# Reading a minibinder interface on a HotDog domain, mutation by mutation

The surface this binder covers has two parts: the exposed edge of a β-sheet and the side of a neighbouring helix. Both belong to a HotDog ACOT-type domain-containing protein from Victivallales. The 67-residue minibinder lays its first strand along the sheet edge and sets its helices alongside.

Target sequence: MSQSPEQLPFFLGSRLVKELDLGVGGNLYGGRMLDFTAEQAAIHAARCTGESHPVGYRFSEFYLTRPVKAGEILDFYAGKPEFGRSSVTFSIEARVGGERALRGECTFVAIGPDGRKKALKERKP

Starting binder: GTYRLNIEFLDPFTFQVSFTKVFKVVEELFKDPDADATFTIRVFRRDGHIWAKVTNDKGNSILKRID

Predicted complex (target, then binder):
């Protein structure tokens, strides 16, 4: 039963969960989980678009689906990126030992020096 | 329970804040840790500060400064 539901195709990176990351109940604090996820997503968005600092705009339908303990390793995966003129959107998930702990969808946008949306430099799947 | 989150950063400046600060506002609306819950979160800039407005699926909401 090792990999149901099916893992997203693009490995992004991993994070070791430490005691410092835990909330009151002894599980990985949800805010820390989201920080880890946003970091992996931002790095991926930068690599897909050639933008040095793409901006997180929307994080949709994020589900935190199991508790995570200190000593566990989160592995992050993304789905196929979809590109707009100034944006990239992709599914993201985190897994512990093949079991999904988080899933959702992210949209990042390219922002120019004037603070306005700008066209993407690249669109690398 | 299972938590469903929908988060928007309404201008570019607001993405720089930690999700830990955002999630602390979500926690103020927890009612039953064993129940499923849905939260809609809007992060925005107002009067030189960053704010989060969090609304749960029961219609309760909270507005907090997070910077």
């Amino acid at each position: 039963m090792s990999q149901s539901p099916e893992q997203l195709p693009f490995f992004l990176g991993s994070r070791l969960v430490k005691e410092l990351d835990l909330g009151v109940g002894g599980n990985l604090y949800g805010g820390r989980m989201l920080d880890f996820t946003a970091e992996q997503a931002a790095i991926h968005a930068a690599r897909c678009t050639g933008e040095s600092h793409p901006v997180g705009y929307r994080f949709s339908e994020f589900y935190l689906t199991r508790p995570v303990k200190a000593g566990e390793i989160l592995d992050f995966y993304a789905g196929k990126p979809e590109f707009g003129r100034s944006s990239v959107t992709f599914s993201i998930e985190a897994r512990v030992g093949g079991e999904r702990a988080l899933r959702g969808e992210c949209t990042f946008v390219a922002i120019g020096p004037d603070g306005r949306k700008k066209a993407l430099k690249e669109r690398k799947p | 329970g299972t938590y469903r989150l929908n988060i928007e950063f309404l201008d570019p400046f607001t993405f720089q804040v930690s999700f830990t600060k955002v999630f602390k506002v979500v926690e103020e609306l927890f009612k039953d840790p064993d129940a499923d819950a849905t939260f809609t979160i809007r992060v925005f800039r107002r009067d030189g500060h960053i704010w989060a407005k969090v609304t749960n699926d029961k219609g309760n909401s909270i507005l907090k400064r997070i910077d």

Each design mutates the baseline, meaning the best design so far, and is compared with it. All structures and binding effects here are computed, and only experiments could confirm them.

## 1. I7R

Binder Ile7, in the first strand, makes a backbone hydrogen bond with target Phe59. The predicted effect of I7R on affinity is a steep decline from the baseline.

No reliable bound arrangement emerges, so there are no new contacts to read. Arginine could make the same backbone bond, which suggests that the trouble is its long, charged side chain.

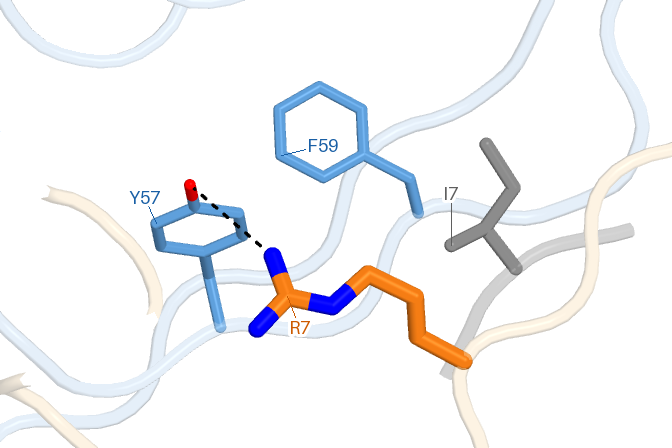
I7R beside target Tyr57 and Phe59, with the old side chain in gray, the new one in orange and target residues in blue. In every panel, a dashed line is a polar contact in that particular model; the discussion ignores those that don't recur across predictions.

## 2. T20L

Binder Thr20, in the second helix, rests against target Tyr29 and hydrogen-bonds to target Asp35. T20L leaves predicted binding about as it is, so the baseline stays.

Leucine gives up the hydrogen bond, keeps Tyr29 and reaches target Gly31 and Arg32. The added packing may roughly repay the lost polar contact.

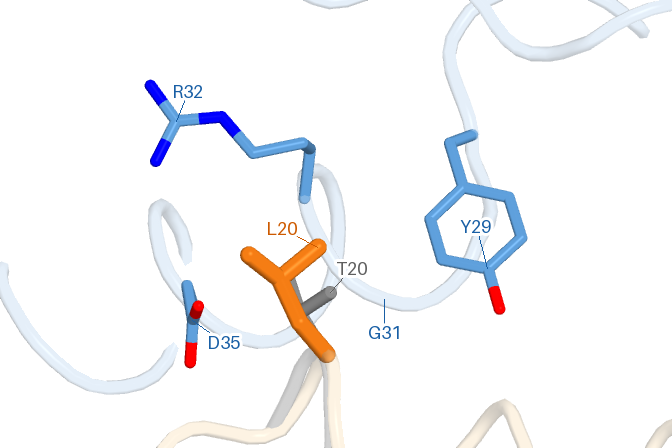
T20L with target Tyr29, Gly31, Arg32 and Asp35.

## 3. Y3F+E8A+F15V

In the binder's first strand, Tyr3 grazes target Phe62, Tyr63 and Leu64, while Glu8 forms a salt bridge with target Arg58. Phe15, in its first helix, lies against target Val55, Gly56, Phe59 and Phe108. As a variant of the baseline, Y3F+E8A+F15V is predicted to be a weaker binder.

Phe3 makes a backbone bond with Leu64, but Ala8 has no salt bridge and Val15 reaches neither phenylalanine. Lost aromatic packing is a plausible cause, though this design cannot separate the mutations.

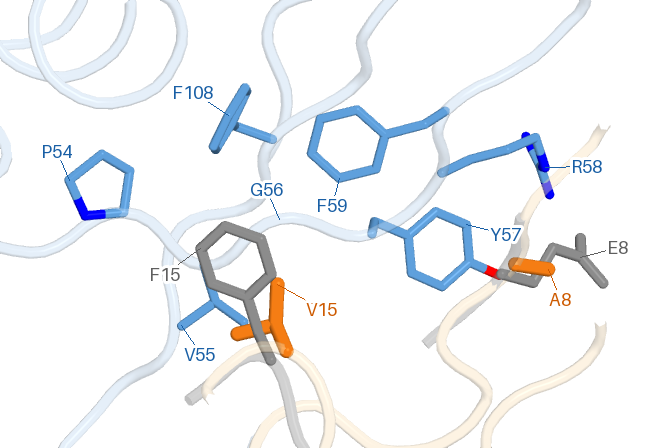
F15V and E8A with the target stretch from Pro54 to Phe59, and Phe108.

## 4. F19K

Binder Phe19, in the second helix, nestles among target Leu34, Asp35, Ala38 and Phe59, and its backbone hydrogen-bonds to Asp35. If we introduce F19K, we can expect looser binding.

Lysine forms a salt bridge with Asp35, but the ring's packing disappears, as does binder Ser18's hydrogen bond to that aspartate. A charge pair seems a poor substitute for filling this largely nonpolar spot.

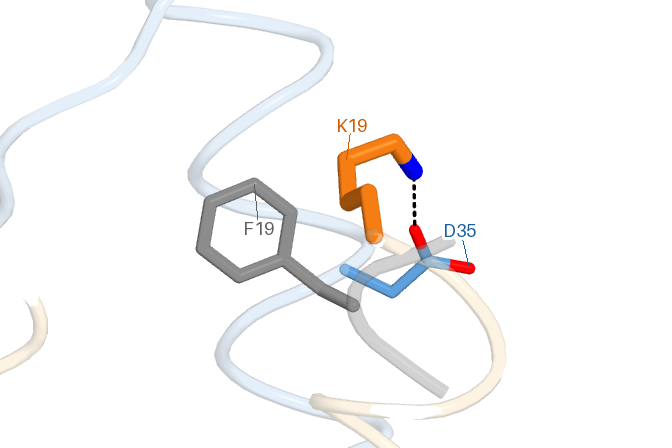
F19K and target Asp35, with the old binder overlaid on the new pose.

## 5. F19S

The same binder ring, spanning target Leu34, Asp35, Ala38 and Phe59, now becomes a small, polar serine. On the prediction, I'd call F19S a heavy loss for binding.

Ser19 holds no lasting contact with the target. It offers neither phenylalanine's bulk nor lysine's salt bridge, which may explain the larger drop.

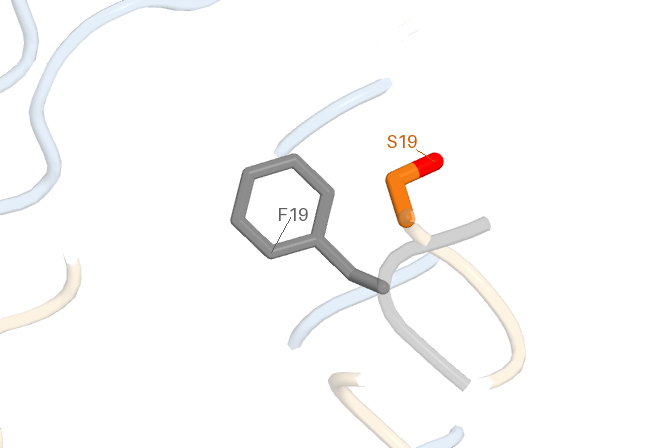
F19S, with the old binder overlaid on the new pose and no target residue near enough to draw.

## 6. E8A

This time binder Glu8, the salt-bridge partner of target Arg58, changes alone. Predicted affinity for E8A shows no real departure from the baseline, which remains the starting binder.

Alanine only brushes target Tyr57 and Arg58. The bridge looks dispensable, perhaps because water competes for surface charges. That points to F15V, Y3F or the combination as the problem in design 3.

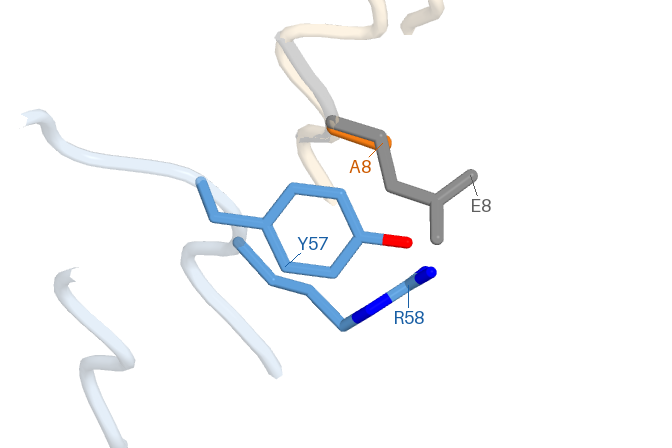
E8A with target Tyr57 and Arg58.

## 7. T20V

Binder Thr20 touches target Tyr29 and hydrogen-bonds to target Asp35, and valine replaces its hydroxyl with a methyl group. T20V strengthens predicted binding and becomes the baseline.

Val20 contacts target Tyr29, Gly31 and Arg32, and binder Phe19 now reaches Gly31 too. T20L made these same contacts without a gain, so they are not the whole explanation. Valine may fit better because it adds nonpolar surface while keeping threonine's compact, branched shape.

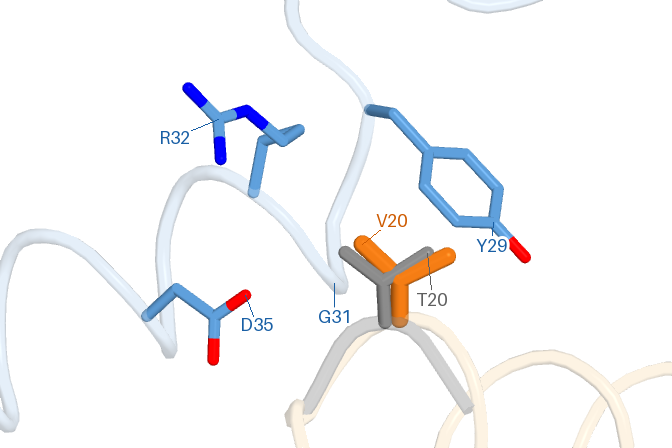
T20V with target Tyr29, Gly31, Arg32 and Asp35.

## 8. V20H

The binder's new Val20, seated against target Tyr29, Gly31 and Arg32, becomes histidine. Relative to the baseline, V20H is modelled as a weaker binder.

His20 keeps only Tyr29, and nearby binder Ser18 loses its hydrogen bond to target Asp35. A larger, more polar ring probably cannot settle as closely against the target helix.

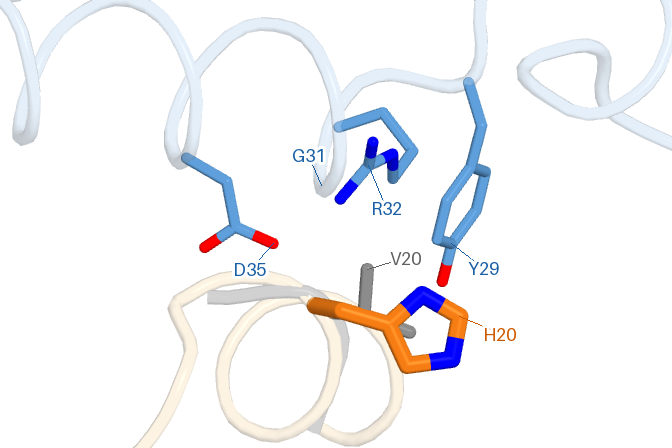
V20H with target Tyr29, Gly31, Arg32 and Asp35.

## 9. F19L+F23Y+R42K

Binder Phe19 touches target Gly31, Leu34, Asp35, Ala38 and Phe59. One helical turn along, Phe23 covers target Tyr29, Gly30, Gly31 and Leu34, while Arg42, in the binder's second strand, has no stable target contact. With F19L+F23Y+R42K, we can expect roughly steady binding, and the baseline stays.

Leu19 retains Leu34 and the backbone bond to Asp35, and Tyr23 keeps all but Leu34. Binder Phe9 gains packing against target Gly56 and Tyr57, which may compensate. In this combination at least, leucine seems an adequate nonpolar stand-in at position 19.

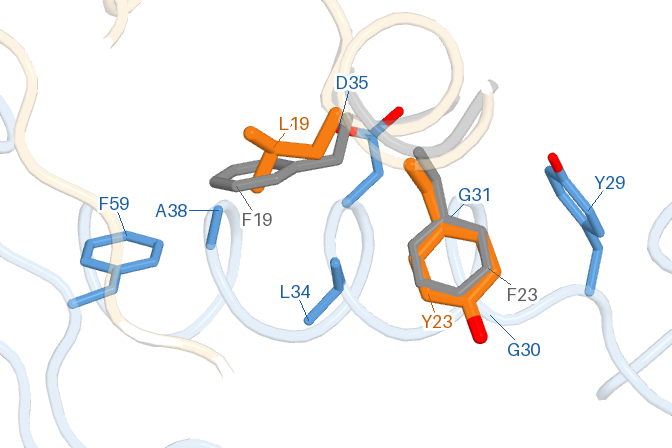
F19L and F23Y with target Tyr29, Gly30, Gly31, Leu34, Asp35, Ala38 and Phe59.

## 10. L5V

Binder Leu5, in the first strand, pairs its backbone with target Glu61 and Phe62 and extends its side chain to target Leu34. I'd call L5V a major setback for predicted binding.

Valine keeps the backbone bonds but falls short of Leu34, and binder Ile7 loses its packing against target Phe59. Valine generally suits strands, so the likely issue is reach: strand pairing appears to need side-chain packing behind it.

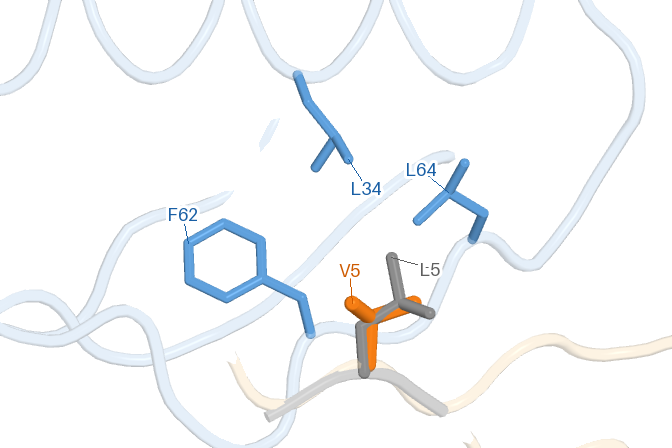
L5V with target Leu34, Phe62 and Leu64.

## 11. R4F+F23D+E27K

Binder Arg4, in the first strand, forms a salt bridge with target Glu61 and leans on target Tyr63. In the binder's second helix, Phe23 covers target Tyr29, Gly30, Gly31 and Leu34, and Glu27 hydrogen-bonds to Tyr29. Computed affinity for R4F+F23D+E27K falls far below the baseline.

The placement of the binder is too uncertain to assign contacts. Burying aspartate where a ring sat is probably costly, but any of these mutations could contribute.

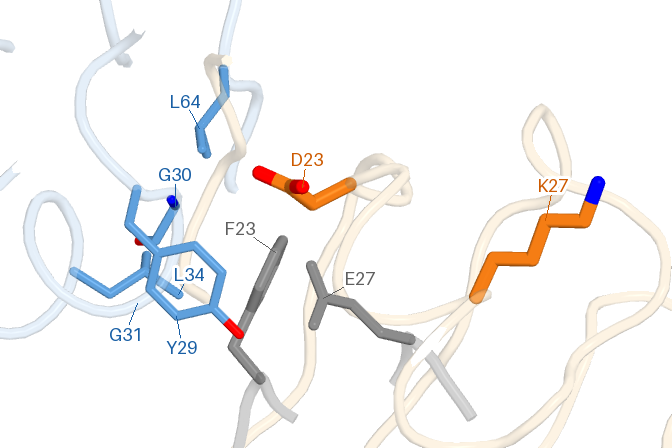
F23D and E27K overlaid on the earlier design's pose, with target Tyr29, Gly30, Gly31, Leu34 and Leu64.

## 12. F23W

Binder Phe23, lying over target Tyr29, Gly30, Gly31 and Leu34, now changes alone. F23W strengthens predicted binding and joins T20V in the baseline.

Tryptophan touches the same residues. Elsewhere, binder Thr2 picks up target Thr65, and binder Phe19 loses target Phe59. Glycines leave the backbone exposed, so a broader ring may cover this patch more fully.

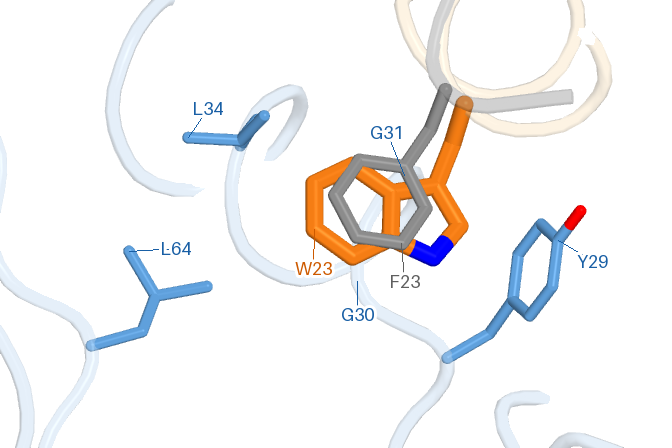
F23W with target Tyr29, Gly30, Gly31, Leu34 and Leu64.

## 13. T14A+W51F+K58D

Binder Thr14 sits in the first helix, Trp51 in the third strand and Lys58 in a loop, and none consistently touches the target. The T14A+W51F+K58D variant is predicted to be a stronger binder than the baseline, and all three mutations carry forward.

The new residues make no lasting target contact either, so contacts don't explain the gain. An effect on the binder's fold or overall charge is possible, but no single mutation can take the credit.

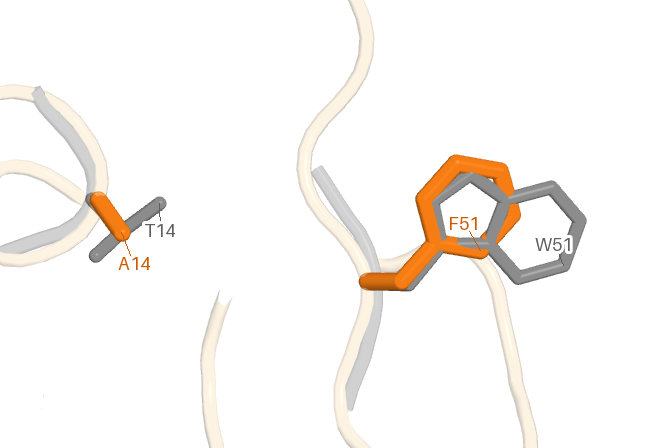
T14A and W51F, with no target residue near enough to draw.

## 14. R45K

Binder Arg45 lies in the second strand, without a regular partner on the target. If we introduce R45K, predicted binding holds about steady, and the baseline keeps its arginine.

Lysine also stays off the interface and preserves the positive charge, so the target probably sees little difference.

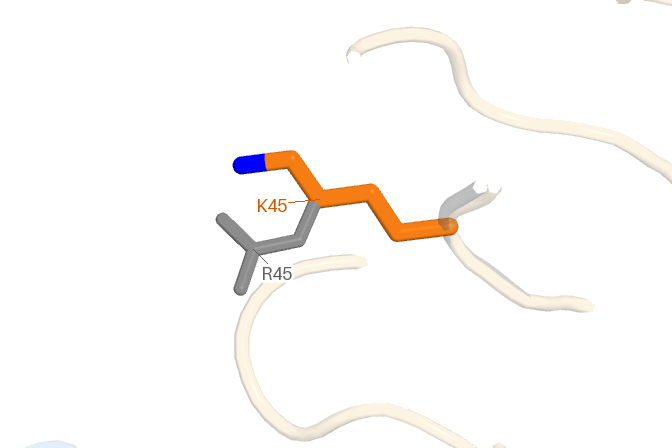
R45K, with no target residue within drawing range.

## 15. K64R

Binder Lys64, in the fourth strand, makes no persistent contact with the target. I'd call K64R essentially neutral for predicted binding, and it is not kept.

Arginine finds no target partner either, which likely explains why this like-for-like swap matters so little.

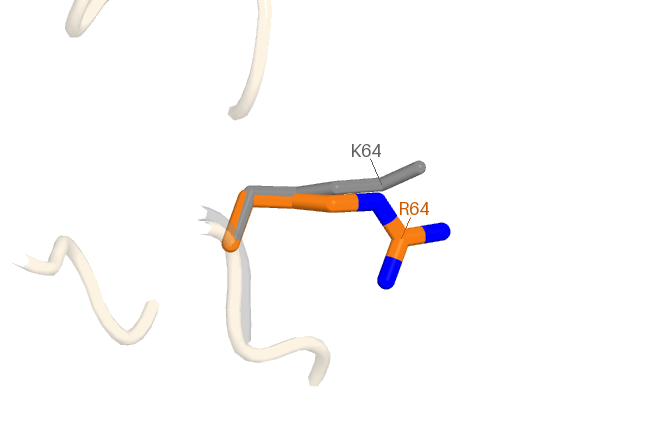
K64R, with no target residue close enough to show.

## 16. G1S+L5K+E8R

Gly1, at the binder's tip, grazes target Leu64. Binder Leu5 touches target Leu34 and pairs with target Glu61 and Phe62, while binder Glu8 engages target Tyr57 and Arg58. Predicted affinity for G1S+L5K+E8R shows a large decline from the baseline.

The binder shifts, and Ser1 has no stable contact. Lys5 now pairs with target Leu64, binder Ile7 with target Phe62 and binder Phe9 with target Ser60, while Arg8 forms a salt bridge with target Glu61. The strand has slid along the sheet edge. A charge in Leu5's nonpolar seat could drive this, although the charge reversal at position 8 may also matter.

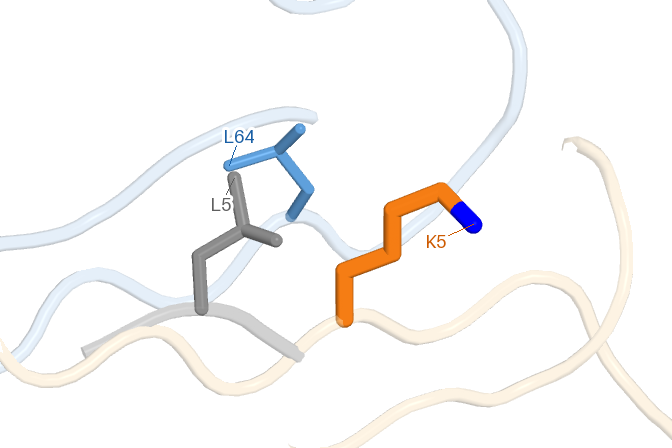
L5K and target Leu64, with the old binder overlaid on the new pose.

## What this target wants

The best binder is design 13, which carries T14A+T20V+F23W+W51F+K58D. It is predicted to bind far better than the starting binder, and its interface is modelled with confidence.

Final binder: GTYRLNIEFLDPFAFQVSFVKVWKVVEELFKDPDADATFTIRVFRRDGHIFAKVTNDDGNSILKRID

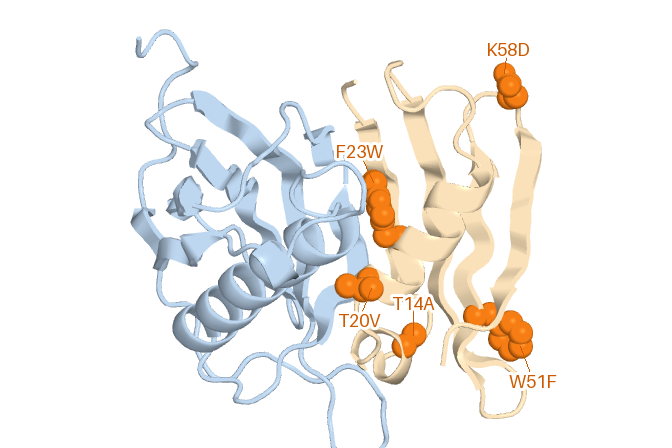
The final complex, with the target in pale blue, the binder in pale orange and side chains that differ from the start as orange spheres.

The predictions favor a binder strand paired with the target's sheet edge from Tyr57 to Leu64, through the backbones of binder Tyr3, Leu5, Ile7 and Phe9. Position 5 appears to need leucine's nonpolar reach to target Leu34, and position 7 fares far better as isoleucine than as arginine. Binder Glu8's salt bridge looks optional. Binder Arg4, Phe15 and Glu27 also contact the target and are sensible to keep, though none is tested alone.

Against the target helix, the predictions favor nonpolar side chains matched to the space. That means a bulky one at binder position 19, compact valine at 20 and broad tryptophan at 23, over target Gly30 and Gly31.

They argue against lysine or serine at 19, histidine at 20 and a shorter side chain at 5. Charges at 5 and 23 also look risky, although that evidence comes from combined mutations. Overall, the modelled target rewards a strand held in register and backed by well-fitted nonpolar packing.